# Side-chain swaps in a minibinder against an acyl carrier protein

The starting design was a 94-residue helical minibinder, modelled with its third and fourth helices against an acyl carrier protein from Actinomycetes. Every structure and binding effect described here was a computational prediction, not a measurement.

Target sequence: MIPARDELIAQLRTMYAQALEFPVEVVTADVDLEAELGLDSLQNTMVLALATDRWRLPSSLGAQEPPTPLTVEAVADRILRSS

Starting design: MRREAVRELLDMMIEVLKLYAPERVLEREKEEFFRRGDLSEEAVKEVMVKLLHAALRAVRGRKDELSEEVREEQVEELKEFFREMLEVLEEIKN

The two are predicted to dock like this:
Amino acid sequence: MIPARDELIAQLRTMYAQALEFPVEVVTADVDLEAELGLDSLQNTMVLALATDRWRLPSSLGAQEPPTPLTVEAVADRILRSS
Amino acid sequence: MRREAVRELLDMMIEVLKLYAPERVLEREKEEFFRRGDLSEEAVKEVMVKLLHAALRAVRGRKDELSEEVREEQVEELKEFFREMLEVLEEIKN
């Protein structure tokens, strides 16, 4: 069951913060995860795999081109559209 | 939160972060924060994050001057520094 947008964003922020090893406060919903926080493609794949498992999303989610810029908001909105 | 305590916190952060980012960029964020007048914990965390983001952008933009290894080390230093500043913020709340 996918949470409402605000809760989904909060959970994704935590997941990306864990992958990047930043305090969650740094991972704001609109920060460019790649350009500002240094997220690489492996880390993004890991987060999307965790999200896919947690919310039973299509496994193809991780195969899609990342949004540009890659932000927690963009990922959350993609997840919500795919549900 | 108390204005003078918040000012001391942000001044402390800028003294460190100016080693990574141009001081004028950091001072501008501080000035804008105080101009808005919102001294809530959330607003203070927001400006602390903006200061850190500026430092991270500066570190990542030095690829012509610094090796990837050095830039990664500086990123790790900034992470630890920010965790320390969050502890200072908790002390100010009391």

Along binder helix 3, Val49, Leu52 and His53 gathered around target Val26, Leu56 rested on target Phe22, and Arg57 and Arg60 engaged target Glu36. From helix 4, Lys79 hydrogen-bonded to the backbone of target Leu20 and Glu21, while Phe82 and Arg83 lay against target Pro23.

## Around target Pro23 and Val26, and a binder loop

The first variant changed binder valine 49 to isoleucine, where the valine sat against target Glu25 and Val26. Relative to the starting design, the swap seemed to strongly disfavor predicted complex formation. No reliable binding arrangement emerged. Isoleucine is only one carbon larger, so the site may have had little room to spare.

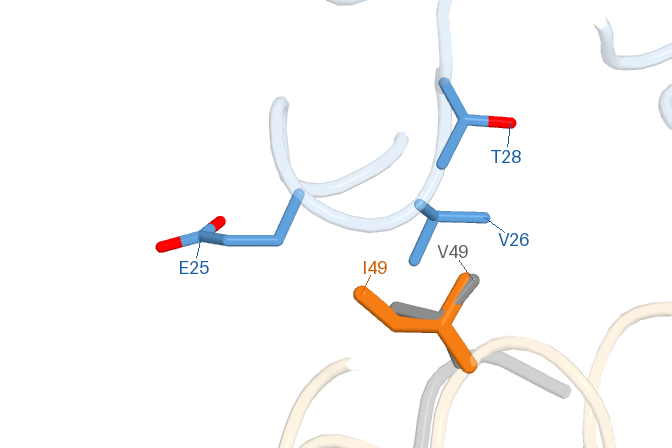
Binder valine 49 to isoleucine, with the old side chain gray, the new one orange, and target Glu25, Val26 and Thr28 blue. Each close-up shows one of several predicted models, with close polar atoms joined by dashes; the text goes by what most predictions agree on, which may be fewer bonds.

Binder arginine 83 to glutamate reversed the charge of a side chain leaning on target Pro23. The swap was about neutral for predicted binding, and the starting design remained the running best. Glu83 only grazed the proline, suggesting that this contact contributed little.

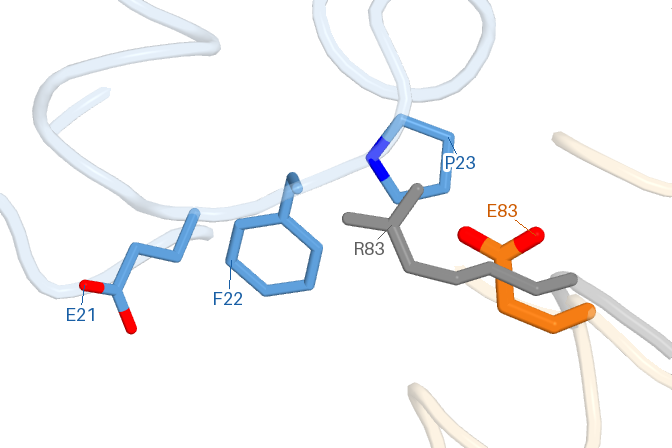
Binder arginine 83 to glutamate, beside target Glu21, Phe22 and Pro23.

Glutamate 65 to aspartate shortened a binder loop residue that had no lasting contact with the target. Introduced into the running best, it produced a gain in computed binding and was carried forward. Asp65 also stayed clear of the target, and binder Arg60 lost a hydrogen bond to the backbone of target Leu37, so the contacts did not explain the gain.

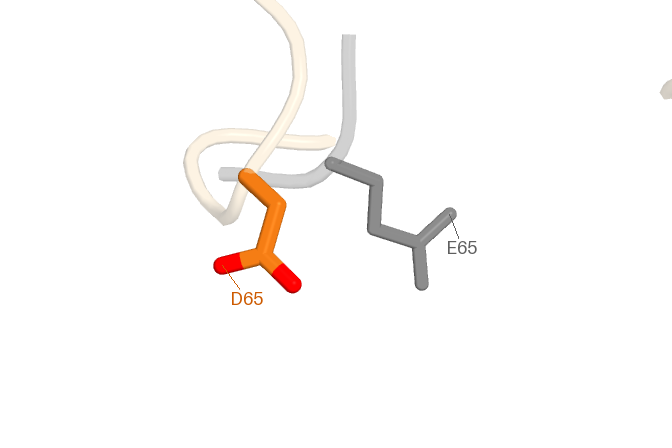
Binder glutamate 65 to aspartate, with no target residue near enough to draw.

## The target's Leu20 backbone and the surface toward Glu36

Binder lysine 79 to methionine replaced a side chain that hydrogen-bonded to the backbone of target Leu20 and lay along Glu21 and Phe22. This variant was predicted to be sharply affinity-lowering. It could not be placed on the target with confidence. Methionine has similar reach but no amino group, which pointed to the backbone hydrogen bond or the positive charge as the missing ingredient.

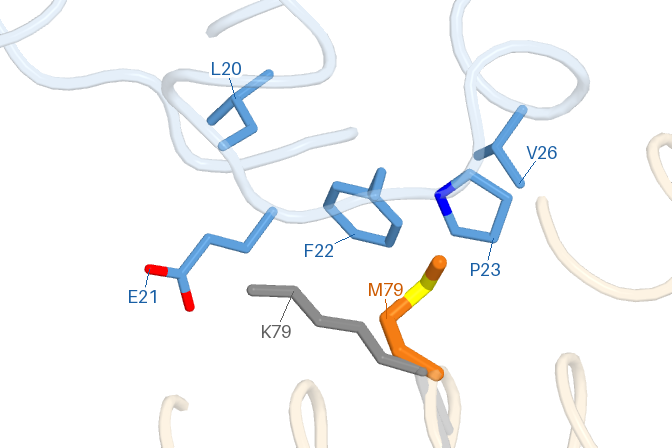
Binder lysine 79 to methionine, overlaid on the earlier pose near target Leu20, Glu21 and Phe22.

Next came binder histidine 53 to arginine. The histidine hydrogen-bonded to the backbone of target Val26 and touched Thr28 and Val31. Modelled binding was on par with that of the running best, so the swap was not kept. Arg53 still touched target Val31 and formed a salt bridge with Glu36, while binder Arg60 regained its bond to the target Leu37 backbone. The new polar contacts may simply have offset the lost ones.

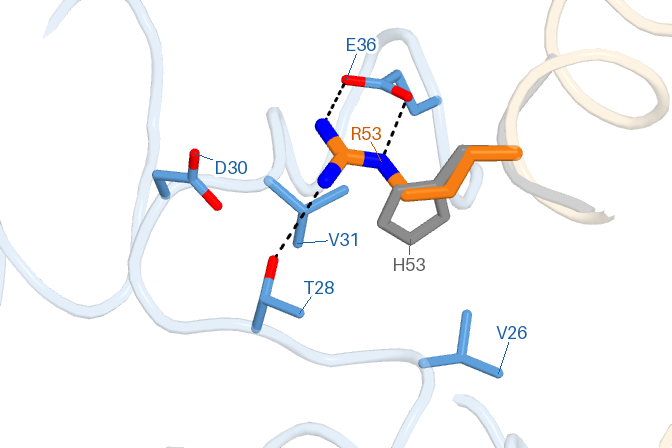
Binder histidine 53 to arginine, among target Val26, Thr28, Val31 and Glu36.

One variant combined binder valine 49 to methionine, arginine 60 to alanine and phenylalanine 82 to tryptophan. Val49 had touched target Glu25 and Val26, and Phe82 target Pro23 and Val26. Arg60 had bonded to the target Glu36 backbone and lain along Glu36 to Gly38. Relative to the running best, the trio seemed to heavily disfavor complex formation in the model, and no dependable pose was found. Crowding near target Val26 and loss of the arginine's contacts were both plausible causes, but they could not be separated.

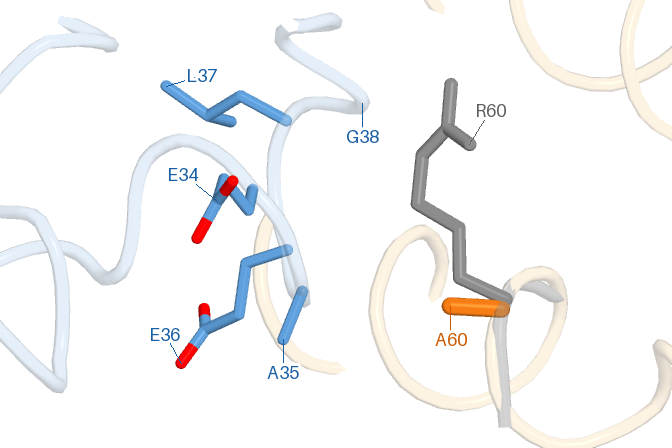
Binder arginine 60 to alanine, overlaid on the earlier pose by target Glu36, Leu37 and Gly38.

Binder lysine 79 to arginine was paired with arginine 83 to glutamate. Lys79 held the backbone of target Leu20, while Arg83 now bonded to the target Glu21 backbone as well as touching Pro23. The pair was very unfavorable for predicted binding and left the docking uncertain. Because Glu83 alone had been tolerated in the starting design, suspicion fell on Arg79, whose broad guanidinium group may not have fitted where the amine did. A joint effect remained possible.

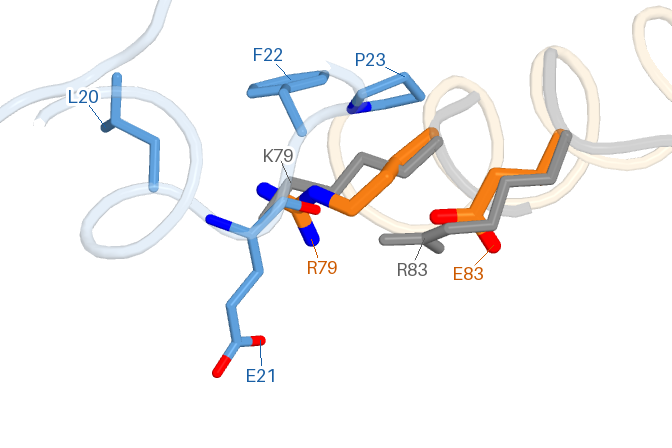
Binder lysine 79 to arginine and arginine 83 to glutamate, facing target Leu20 through Pro23.

Binder valine 49 to glutamate, lysine 79 to glycine and phenylalanine 82 to histidine together altered residues touching target Leu20 through Pro23, Glu25 and Val26. Introduced into the running best, they produced a large loss in computed binding, with no trustworthy complex to inspect. An acid beside target Glu25, a missing lysine side chain or a more polar ring against target Val26 could each have contributed.

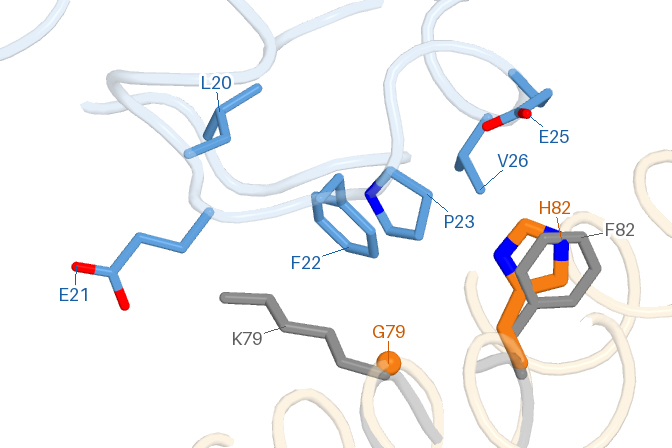
Binder lysine 79 to glycine and phenylalanine 82 to histidine, overlaid on the earlier pose near target Leu20, Glu21, Pro23 and Val26.

## The nonpolar patch of target Phe22, Pro23 and Val26

Binder leucine 56 to histidine changed a residue resting on target Phe22. The variant was predicted to be affinity-lowering and was dropped. The binder adopted a different pose, with His56 hydrogen-bonding to target Asp40 and touching Leu42 and Gln43. A polar ring probably suited the phenylalanine less well than leucine had, and the new contacts apparently did not compensate.

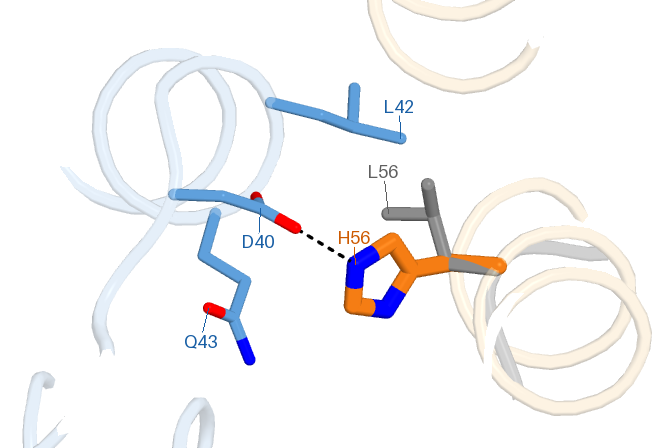
Binder leucine 56 to histidine, with the old binder overlaid on the new pose by target Asp40, Leu42 and Gln43.

Binder valine 47 to leucine came with histidine 53 to leucine. Val47 had no persistent target contact, whereas His53 bonded to the target Val26 backbone and touched Thr28 and Val31. This variant's expected binding roughly matched that of the running best, which stayed in place. Leu47 remained off the interface, and Leu53 only brushed target Val26, Glu36 and Leu37. Binder Val49 lost touch with target Glu25, and binder Glu76 came near the like-charged target Glu21. Again, the histidine's hydrogen bond looked dispensable.

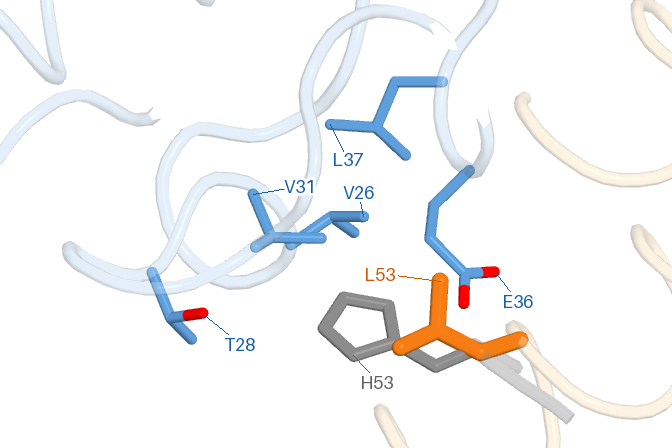
Binder histidine 53 to leucine, near target Val26, Glu36 and Leu37.

Binder phenylalanine 82 to methionine replaced the ring lying on target Pro23 and Val26. Relative to the running best, the swap seemed to favor predicted complex formation, and it was carried forward. Met82 kept the contact with target Val26. A flexible nonpolar chain may have settled against this small bump more easily than a rigid ring.

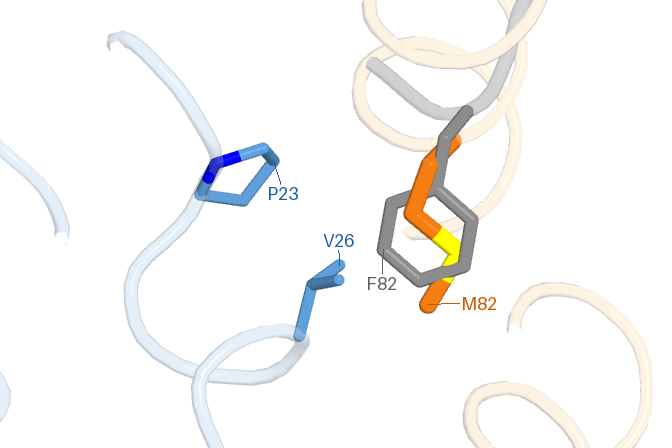
Binder phenylalanine 82 to methionine, against target Pro23 and Val26.

On that background, binder leucine 51 to methionine was combined with histidine 53 to leucine. Leu51 made no regular target contact, and His53 still met target Val26, Thr28 and Val31. The pair was favorable for modelled binding and became part of the running best. Met51 stayed off the target, and Leu53 just skimmed target Glu36 and Leu37.

Elsewhere, binder Lys45 and Leu86 took over from Val49 against target Glu25. Binder Arg60 gained a bond to the target Glu36 backbone but left Gly38, and binder Arg57 lost its packing against target Glu36. Leu53 had earlier been part of a neutral pair, so the gain might have reflected Met51, the Met82 background or a small resettling of the interface.

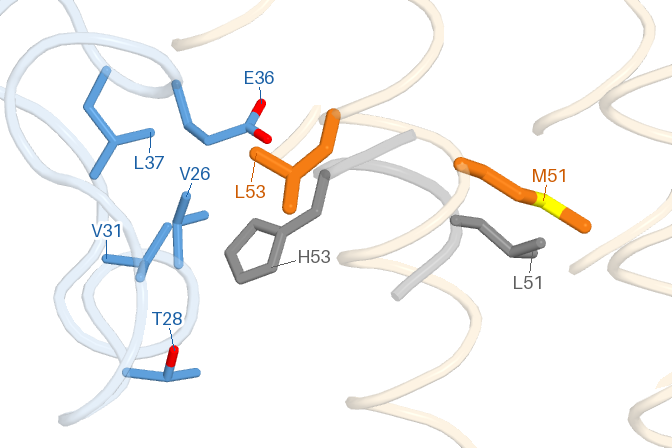
Binder histidine 53 to leucine and leucine 51 to methionine, with target Val26, Val31, Glu36 and Leu37.

Binder methionine 82 to glutamine followed, with the methionine by now touching both target Pro23 and Val26. Introduced into the running best, the swap produced a steep loss in predicted binding, and no convincing pose remained. The two side chains are similar in length, so the likely cost was pressing a polar amide onto a nonpolar surface.

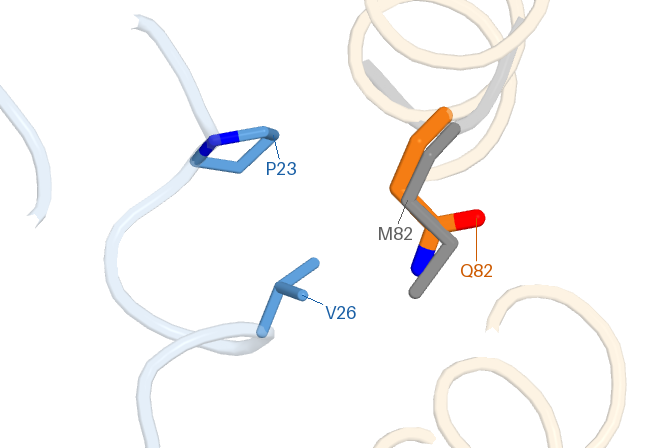
Binder methionine 82 to glutamine, beside target Pro23 and Val26.

Another variant joined binder valine 49 to phenylalanine, valine 75 to alanine and leucine 86 to isoleucine. Val49 sat on target Val26, Val75 lightly met target Phe22, and Leu86 covered target Pro23 and Glu25. The combination was computed to be strongly affinity-lowering, and its placement was unresolved. Excess bulk at position 49 would fit the earlier isoleucine result, although the other two swaps could have shared the blame.

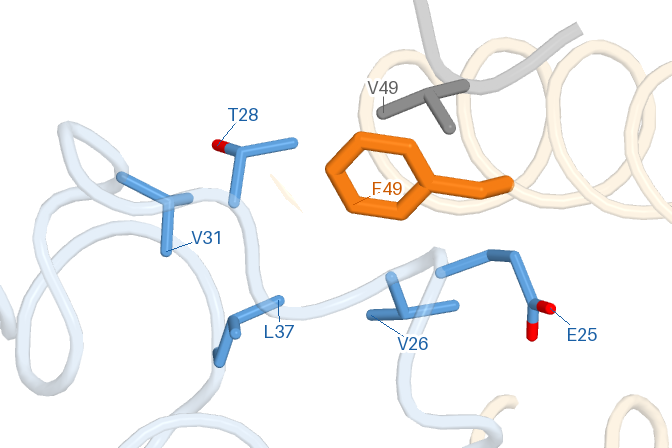
Binder valine 49 to phenylalanine, near target Glu25, Val26 and Val31.

## Target Glu21, Phe22 and Glu36

Binder lysine 79 to leucine revisited the residue that bonded to the target Leu20 backbone and lay across Glu21 and Phe22. Predicted binding was far weaker than that of the running best, with no well-defined complex. As with methionine, nonpolar bulk apparently could not stand in for the lysine's charged, hydrogen-bonding tip.

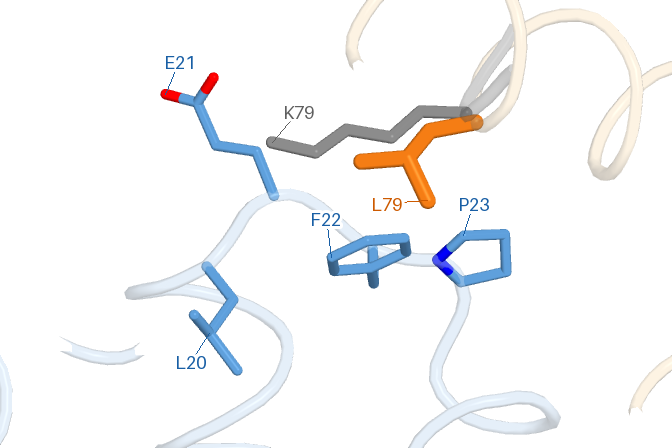
Binder lysine 79 to leucine, overlaid on the earlier pose by target Leu20, Glu21 and Phe22.

Binder alanine 5 to glutamate, valine 59 to isoleucine and glutamate 76 to aspartate were made together. Ala5 in helix 1 and Val59 in helix 3 had no consistent target contact, while Glu76 in helix 4 sat close to target Glu21. Relative to the running best, the set seemed to favor complex formation in the model, and all three swaps were kept. None of the new residues held a contact with the target, but the like-charge pairing disappeared and binder Arg60 gained a salt bridge with target Glu36. The shorter acid may have eased repulsion, though no variant isolated it.

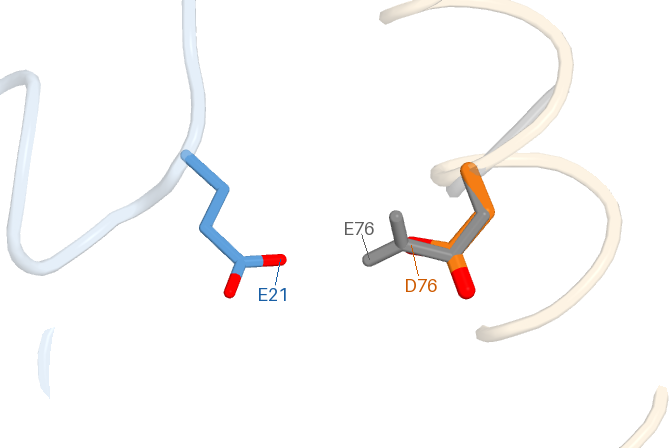
Binder glutamate 76 to aspartate, with target Glu21.

Binder leucine 56 to isoleucine moved the branch point of the side chain resting on target Phe22. The swap was highly unfavorable for predicted binding. Ile56 still touched the phenylalanine, but binder Arg60 lost its salt bridge and packing with target Glu36, along with a hydrogen bond to the target Ala35 backbone. Branching closer to the helix may have shifted how it sat, disturbing the arginine one turn away.

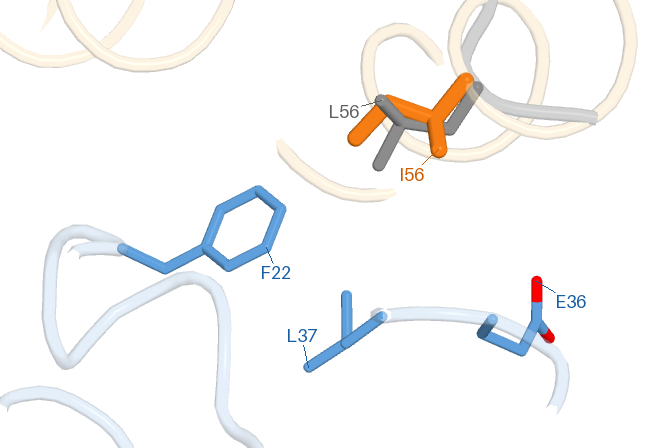
Binder leucine 56 to isoleucine, with target Phe22, Glu36 and Leu37.

Binder leucine 56 to asparagine put an amide in place of the same contact with target Phe22. Introduced into the running best, it produced a large loss in modelled binding. Asn56 bonded to the target Glu36 backbone, while binder Arg60 lost its own hydrogen bond, packing and salt bridge there. Binder Leu52 picked up contact with target Phe22, and binder Asp76 drew near target Glu21. The asparagine seemed to have abandoned the ring and competed with the arginine.

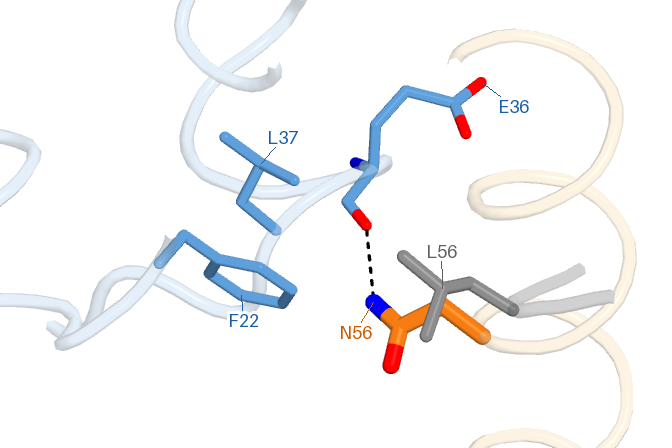
Binder leucine 56 to asparagine, with target Phe22, Glu36 and Leu37.

## The whole interface

The overall best design carried Glu5, Met51, Leu53, Ile59, Asp65, Asp76 and Met82. Its predicted binding was far better than that of the starting design, and its interface was modelled with confidence.

Final design: MRREEVRELLDMMIEVLKLYAPERVLEREKEEFFRRGDLSEEAVKEVMVKMLLAALRAIRGRKDDLSEEVREEQVDELKEFMREMLEVLEEIKN

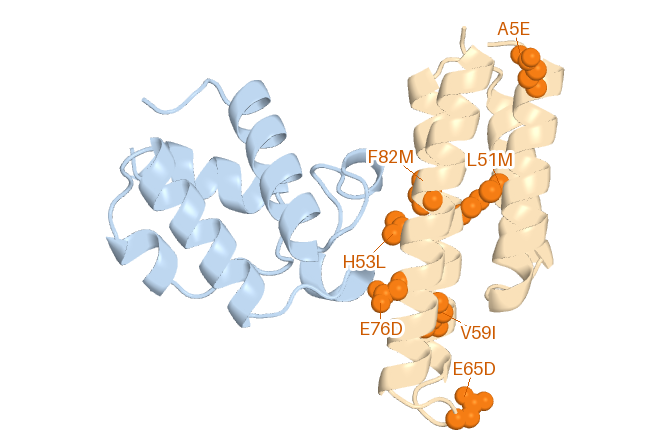
The final complex, with the target pale blue, the binder pale orange, and side chains that differ from the start as orange spheres.

The predictions favored a closely fitted nonpolar center on the binder: Val49 and Leu52 on target Val26, Leu56 on target Phe22, and a flexible Met82 over target Pro23 and Val26. Binder Lys45 and Leu86 bordered it at target Glu25. Polar contacts flanked this center, with binder Lys79 reaching the target Leu20 backbone and binder Arg57 and Arg60 pairing with target Glu36, although neither arginine was swapped alone. Binder positions 53 and 83 were more forgiving.

The predictions disfavored variants with a larger or charged residue at binder position 49, a polar one at 82, or any tested replacement for Leu56 or Lys79. More tentatively, they favored keeping binder acids away from target Glu21 and leaving binder Arg60 free to reach target Glu36.